The target was the DUF1311 domain-containing protein from Alcaligenaceae.

Target sequence: MKNFYVLLVLPALLSPKLSHAQMYSGEYQQCNQAISTIDIIECVGKLTKKWDTRLNQAYKDLMERSNDAQKASLKTSQRLWIQYRDANCGFYADADGTISRIQASECLRHMTMQRSCEMEAANRGEGGPEPGCE

Starting minibinder sequence: GVKEDAEEFYELLKSAIKNPKKKKALEYLRENDPDFSYIFATLSKYAKMMLSGELNDPQMRSFFNIYLFIFRNKIERAEKELEKQ

The predicted pose of the binder on its target:
Amino acid sequence: MKNFYVLLVLPALLSPKLSHAQMYSGEYQQCNQAISTIDIIECVGKLTKKWDTRLNQAYKDLMERSNDAQKASLKTSQRLWIQYRDANCGFYADADGTISRIQASECLRHMTMQRSCEMEAANRGEGGPEPGCE
Amino acid sequence: GVKEDAEEFYELLKSAIKNPKKKKALEYLRENDPDFSYIFATLSKYAKMMLSGELNDPQMRSFFNIYLFIFRNKIERAEKELEKQ
């Protein structure tokens, strides 16, 4: 069900070519002054914190709108999702060298972004997706 | 989409080869940066698979894009360092 909703929303909102290209490069532009690979990895961590803030806000909004059964389901699903994210990205972190740190950091950003967009969509806001979820 | 991301890598590479300063930066990186060969080989492999339709996974696409960003950053930094010489 979630994959079907995401696919239906994503094609409809990515019609303008300029929008989809800038989503990936626009976010990383905040890291343009990073000099070393380690600095870039740390900057990606800051992007992850921004997505985490959005996720926490979307979670709070959904909880406020939900009945008791939905609240229980949302709480459980979010706890399991955190565990899944940490285990999944931990796989990349456990490899050797600087490359493992690049992949682990980007894994966290990507998964946190995806979860934020899913939860914002579930919140049924007006208009299309919020910026970065087109 | 996925194809446009792969084409961005090829355009960057073509542009860098034509620019003498960037070409020298690429050669410097190949000889002196321990991560460069892996990043370049990975980008090249993924770009081919993205163009052919064999690679369509969003997580792998996100890895490609962070590697492409790092690749561009390394070229720019190497170019600046070589200008000091």
């Amino acid at each position: 069900m979630k994959n079907f909703y995401v696919l239906l929303v994503l094609p409809a909102l990515l019609s303008p070519k300029l929008s989809h290209a800038q989503m990936y490069s626009g976010e990383y532009q905040q890291c343009n002054q990073a000099i070393s690979t380690i600095d870039i990895i740390e900057c990606v961590g800051k992007l992850t914190k921004k997505w985490d803030t959005r996720l926490n806000q979307a979670y709070k909004d959904l909880m406020e709108r939900s009945n008791d059964a939905q609240k229980a389901s949302l709480k459980t699903s979010q706890r399991l999702w955190i565990q899944y994210r940490d285990a999944n990205c931990g796989f990349y972190a456990d490899a050797d060298g600087t490359i493992s740190r690049i992949q682990a950091s980007e894994c966290l950003r990507h998964m946190t972004m995806q979860r934020s967009c899913e939860m914002e969509a579930a919140n049924r806001g007006e208009g299309g997706p919020e910026p970065g979820c087109e | 989409g996925v194809k446009e991301d792969a084409e961005e890598f090829y355009e960057l590479l073509k542009s860098a080869i034509k620019n003498p300063k960037k070409k020298k930066a690429l050669e410097y990186l190949r000889e002196n940066d321990p991560d460069f060969s892996y990043i370049f080989a990975t980008l090249s492999k993924y770009a081919k698979m993205m163009l052919s339709g064999e690679l369509n996974d969003p997580q792998m696409r996100s890895f490609f894009n962070i590697y492409l960003f790092i690749f561009r950053n390394k070229i720019e930094r190497a170019e600046k360092e070589l200008e000091k010489q």

All structures and outcomes reported here came from computed predictions, not from measurement.

The first round tested N65Q in binder helix 4, where Asn65 only grazed the target's Tyr24 and Tyr28. According to the model, the swap probably left recognition of the target intact, and it was not kept. Gln65 rested on target Met23, and binder Phe69 gained contact with target Asn32, but these additions apparently mattered little.

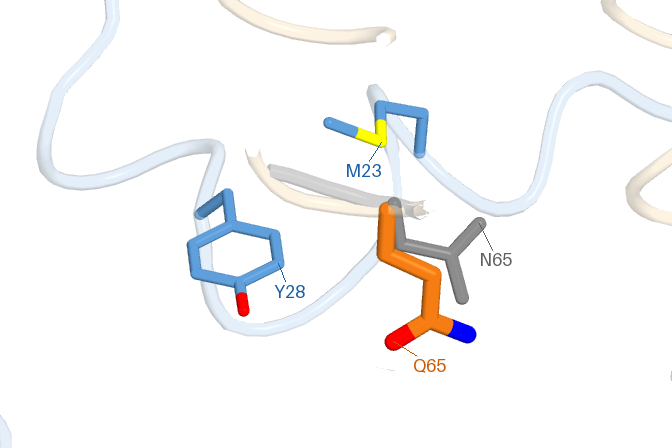
N65Q beside target Met23 and Tyr28, with the old binder laid onto the new pose (old side chain gray, new one orange, target residues blue). Dashes in these pictures mark polar contacts in a single prediction; the discussion ignores those that don't recur across predictions.

Round two introduced P58Y in the same helix, where Pro58 lightly brushed target His110 and Gln114. Predicted binding was far lower. Tyr58 hardly reached His110, the binder moved, and its Tyr67 lost a hydrogen bond to target Gln103. New contacts between helix 1 and the target's N-terminus did not compensate. The small, rigid proline may have helped set the start of helix 4.

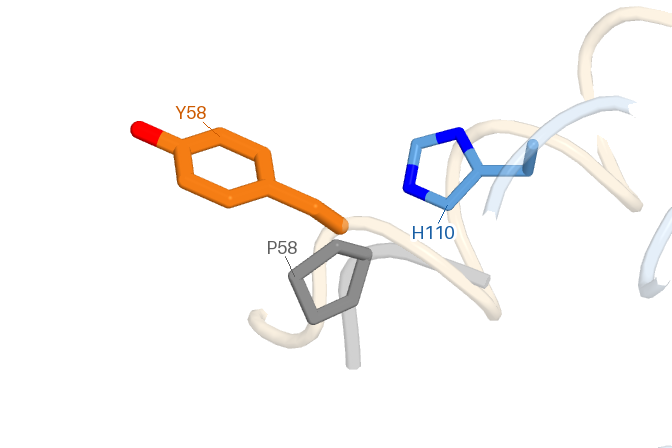
P58Y near target His110, with the old binder laid onto the new pose.

In round three, F63Y added a hydroxyl to a helix 4 ring that lay against target Tyr92, Gln103, Glu106 and Cys107. The variant was expected to grip the target much less firmly than the current lead. No reliable pose emerged, plausibly because this enclosed site had neither room nor a partner for the hydroxyl.

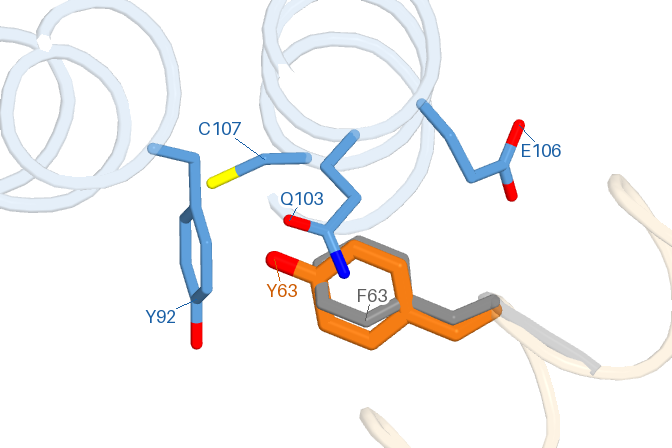
F63Y laid onto the earlier design's pose, among target Tyr92, Gln103, Glu106 and Cys107.

Round four made the swap R77H, further along helix 4, where Arg77 leaned on Ile35 in a target loop. This amounted to a predicted upgrade in binding, and the variant became the current lead. His77 still met Ile35, while the pose shifted and binder Asn73 formed a hydrogen bond to the backbone of target Asn32. A compact, largely uncharged ring may have suited this nonpolar neighbor better than a long, charged chain.

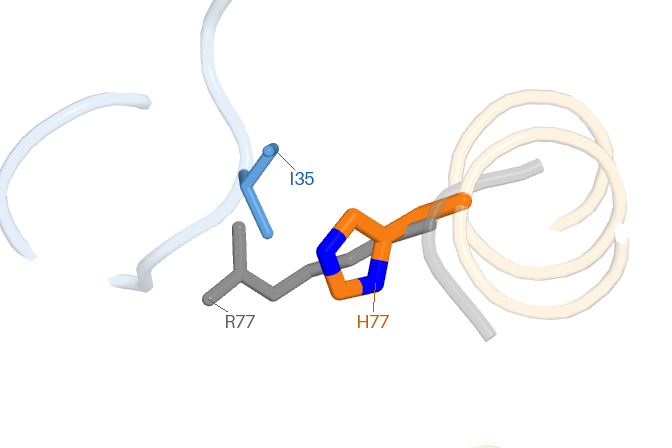
R77H next to target Ile35.

Round five combined N65E/F69Y in helix 4. Asn65 had skimmed target Met23 and Tyr28, and Phe69 had covered Tyr28, Cys31 and Asn32. The model indicated that the pair probably impaired recognition severely, and the variant could not be placed with confidence. Either a new charge or a new hydroxyl could have been costly to bury here, but their effects were not separated.

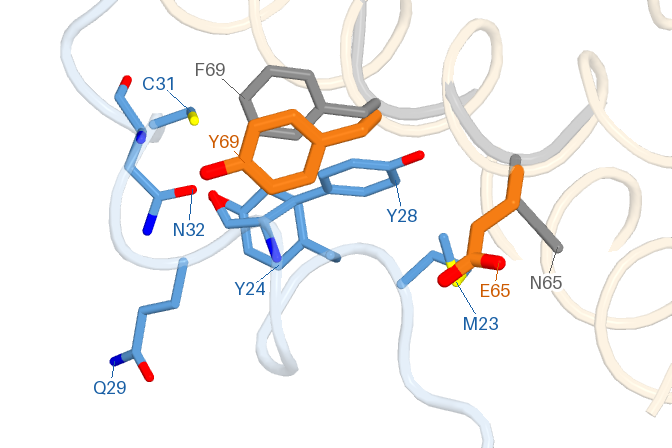
N65E/F69Y laid onto the earlier design's pose, near target Met23, Tyr28, Cys31 and Asn32.

Round six tested Y38E/Q59M. Tyr38, in helix 3, had rested on target Ile99, and Gln59, in helix 4, on Cys107 and His110. Computed binding was higher, and both swaps entered the current lead. Glu38 stayed against Ile99 and hydrogen-bonded to its backbone, while Met59 extended its position's contacts to target Met111. Binder Thr42 also met Ile99, and binder Tyr46 and Ser62 formed hydrogen bonds to target Gln103 and Glu106, respectively. Methionine plausibly suited the sulfur-rich, nonpolar patch, although neither swap could be credited alone.

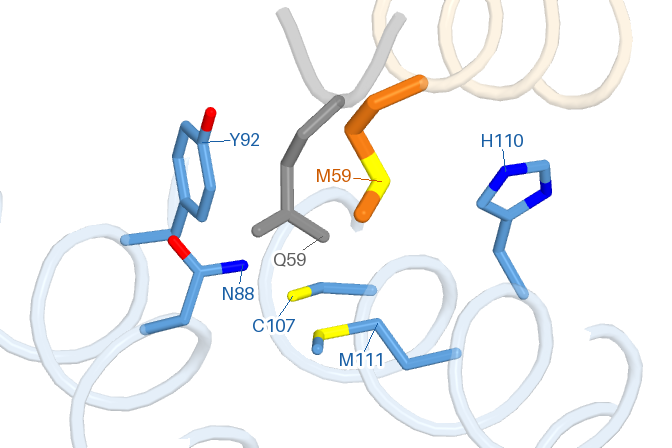
Q59M among target Asn88, Tyr92, Cys107, His110 and Met111.

In round seven, E4Q neutralized a helix 1 residue that touched target Leu18. The variant was predicted to hold the target about as firmly as the current lead, which was retained. Gln4 found no lasting partner, and binder Glu8 lost its hydrogen bond to the backbone of target His20, suggesting that both contacts were peripheral.

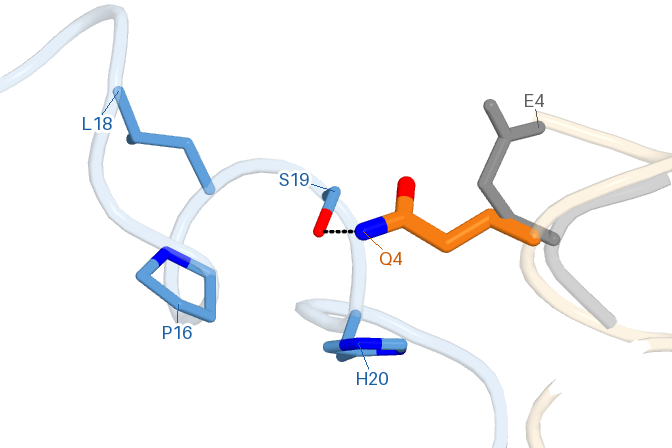
E4Q near target Pro16, Leu18, Ser19 and His20.

Round eight applied E7D to a helix 1 residue with no stable target contact. The swap was modelled as neutral for binding and was not adopted. Asp7 likewise stayed clear of the target, and the bond from binder Glu8 to target His20 again vanished without evident cost.

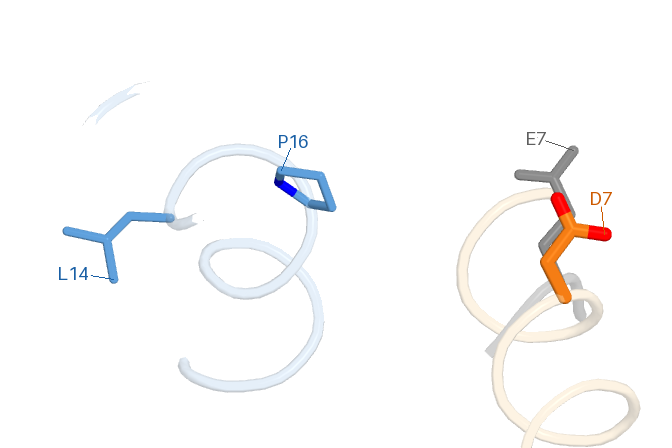
E7D with target Leu14 and Pro16.

Round nine paired F69H/H77M in helix 4, replacing the rings that lay on target Tyr28, Cys31 and Asn32 and on Ile35, respectively. By the model's account, recognition was probably badly impaired. Met77 kept the contact with Ile35, but His69 left Tyr28 and scarcely reached the other two. The pose shifted, and contacts including binder Asp35's hydrogen bond to target Thr37 were lost. The smaller, more polar ring at 69 was the likelier cause, though it was not tested alone.

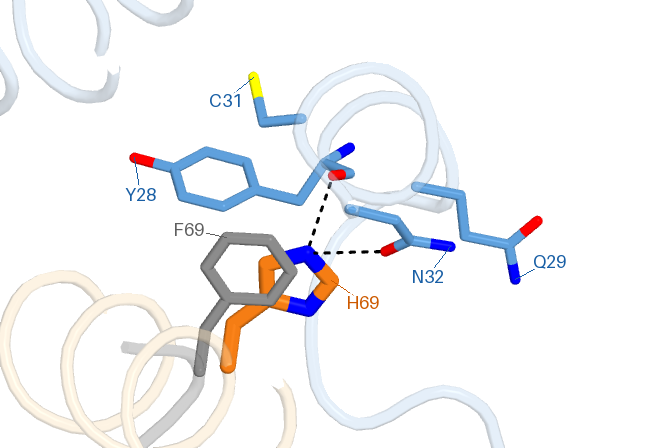
F69H beside target Tyr28, Gln29, Cys31 and Asn32.

Round ten examined R61Y, at a helix 4 position that had no regular partner on the target. Predicted binding held steady, and the swap was set aside. Tyr61 settled on target His20 in a shifted pose. Binder Glu38 and Met59 gained contacts while Glu8 and Asp35 lost some, so the changes may simply have offset one another.

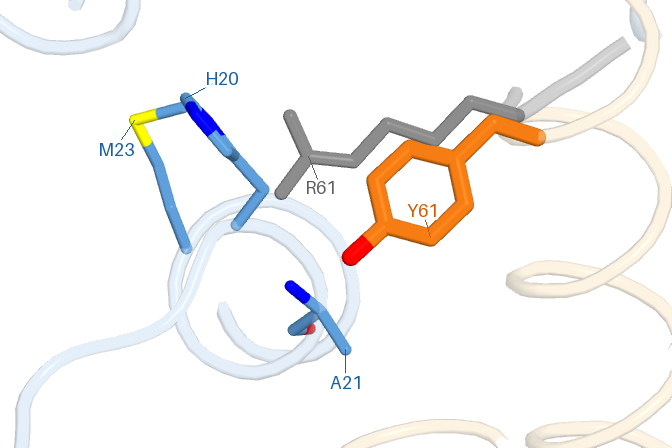
R61Y near target His20, Ala21 and Met23.

In round eleven, E27K reversed a charge in helix 2, where Glu27 made no persistent target contact. The expected grip matched that of the current lead, which stayed unchanged. Lys27 also remained unengaged, which probably explained the tolerance, and binder Glu8 again parted from target His20.

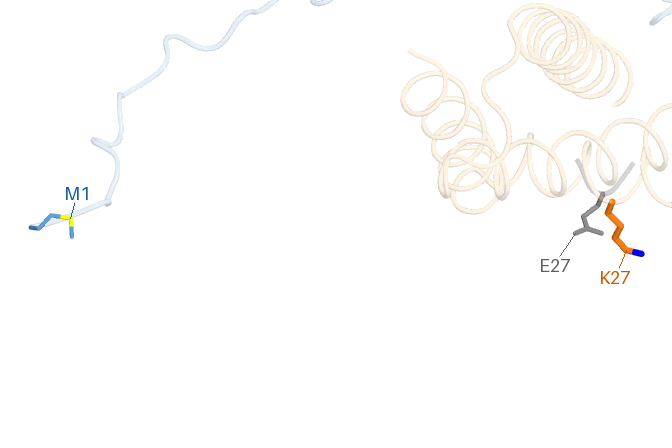
E27K with target Met1.

Round twelve tried L51V in helix 3, where Leu51 lay outside the stable interface. This counted as a neutral swap for predicted binding and was not kept. Val51 made no lasting target contact either, so the smaller side chain presumably gave up nothing there.

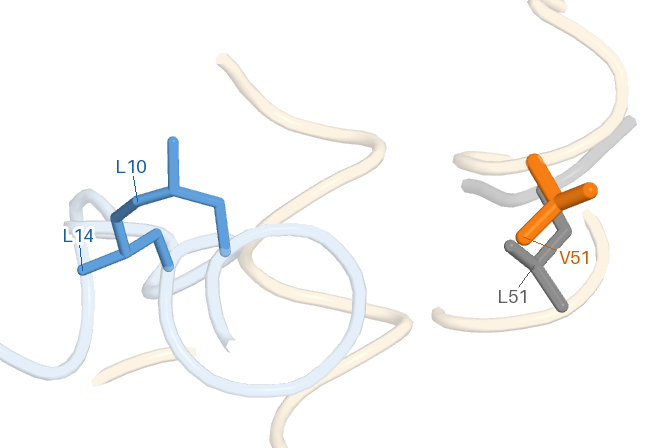
L51V with target Leu10 and Leu14.

Round thirteen combined I66P/N73Q in helix 4. Ile66 had nestled against target Tyr28, Ile102 and Glu106, and Asn73 had hydrogen-bonded to the backbone of Asn32. In the model, the pair probably did great damage to recognition. The binder moved, Pro66 made no consistent contact, and Gln73 merely grazed target Asp94. Proline cannot donate a backbone hydrogen bond and probably distorted the main binding helix, although a contribution from N73Q could not be excluded.

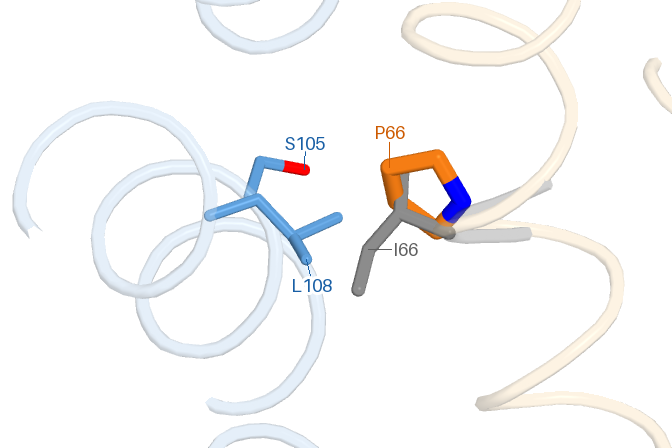
I66P near target Ser105 and Leu108, with the old binder laid onto the new pose.

Round fourteen tested I17E/Y46F. Ile17, in helix 1, had no steady partner, whereas Tyr46, in helix 3, hydrogen-bonded to target Gln103. Computed binding was essentially unchanged, and neither swap was carried forward. Neither new residue engaged the target, and binder Glu8 and Asn73 also lost their hydrogen bonds to the target backbone. The Tyr46 hydroxyl thus appeared dispensable in this setting.

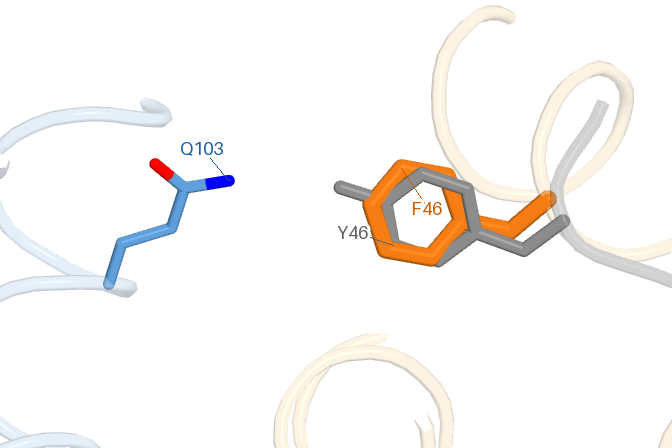
Y46F beside target Gln103.

Round fifteen revisited F63Y in the current lead, where Phe63 still sat among target Tyr92, Gln103, Glu106 and Cys107. The predicted grip was far weaker. Once more no trustworthy pose was found, supporting the inference that this site could not accommodate a hydroxyl at the tip of the ring.

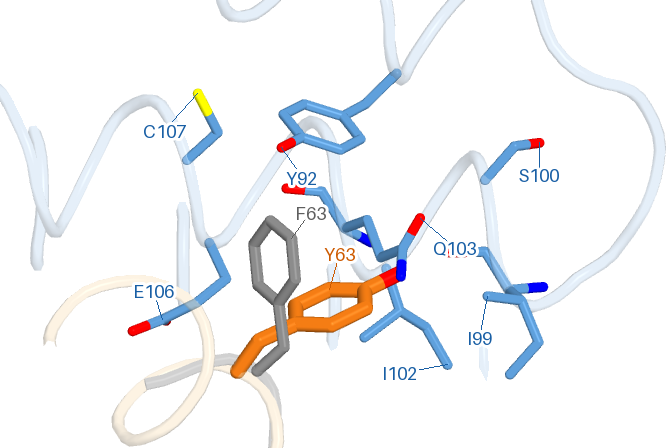
F63Y laid onto the earlier design's pose, with target Tyr92, Ile99, Ile102, Gln103, Glu106 and Cys107.

Round sixteen introduced I70F in helix 4, where Ile70 touched target Ile40 and Ile102. The swap was a predicted upgrade to binding and produced a new current lead. Phe70 kept both partners and also spread over target Ala34, Ile35, Ser36 and Thr37, while binder Ile66 gained target Ile40 and Val44. The larger ring probably filled space that isoleucine had left open, outweighing losses such as the hydrogen bond from binder Ser62 to target Glu106.

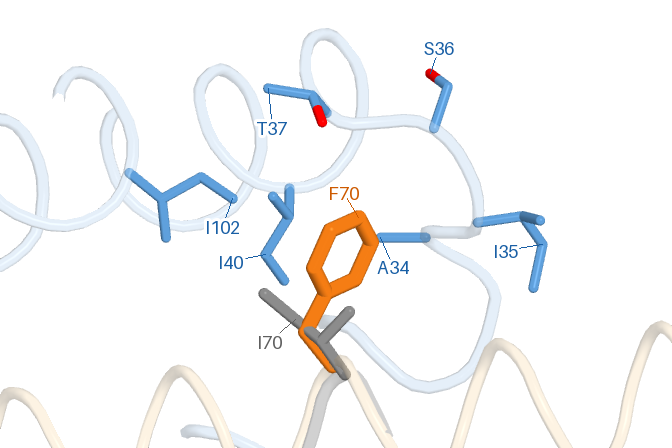
I70F among target Ala34, Ile35, Ser36, Thr37, Ile40 and Ile102.

In round seventeen, Y67S shortened a helix 4 residue that lay against target Ile99, Ile102 and Gln103 and hydrogen-bonded to Gln103 and the Ile99 backbone. The model suggested that recognition probably remained intact, and the current lead was retained. Ser67 only brushed Ile99. Binder Asp35 and Glu38 gained contact with target Thr98, and Glu38 bonded to the Ile99 backbone, which perhaps compensated, but the contacts did not fully explain this tolerance.

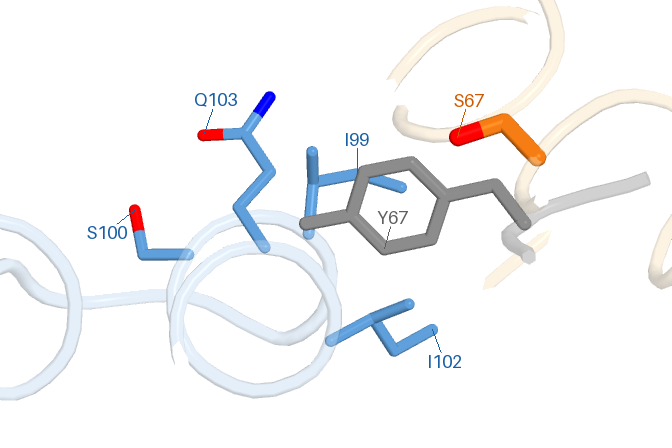
Y67S beside target Ile99, Ser100, Ile102 and Gln103.

The best design overall came from round sixteen and carried Y38E/Q59M/I70F/R77H. It was predicted to bind far better than the starting design, with a confidently modelled interface.

Final sequence: GVKEDAEEFYELLKSAIKNPKKKKALEYLRENDPDFSEIFATLSKYAKMMLSGELNDPMMRSFFNIYLFFFRNKIEHAEKELEKQ

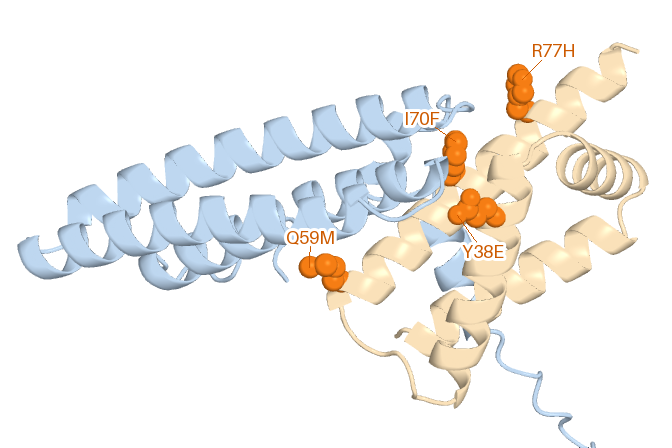
The final complex, with the target pale blue, the binder pale orange and the side chains that differ from the start as orange spheres.

Taken together, the predictions favored an unbroken helix 4 presenting nonpolar side chains to the target. They preferred phenylalanine at binder position 63, against target Tyr92 and Cys107, and at 70, between target Ile102 and the loop around Ile35. Histidine was preferred to arginine at 77, beside that same loop. Evidence from paired swaps, which was less direct, supported binder Ile66 and Phe69 around target Tyr28, Met59 near target Met111, and Glu38 at target Ile99.

The predictions disfavored tyrosine at binder positions 58 and 63 and, within paired swaps, proline at 66 and more polar rings at 69. Positions 4, 7, 17, 27, 51, 61 and 65 tolerated at least one swap without benefit. The hydrogen bonds from binder Tyr46 and Tyr67 to target Gln103 each seemed expendable, though the two residues were never replaced together. Overall, the models favored close nonpolar packing along helix 4 over any single polar contact.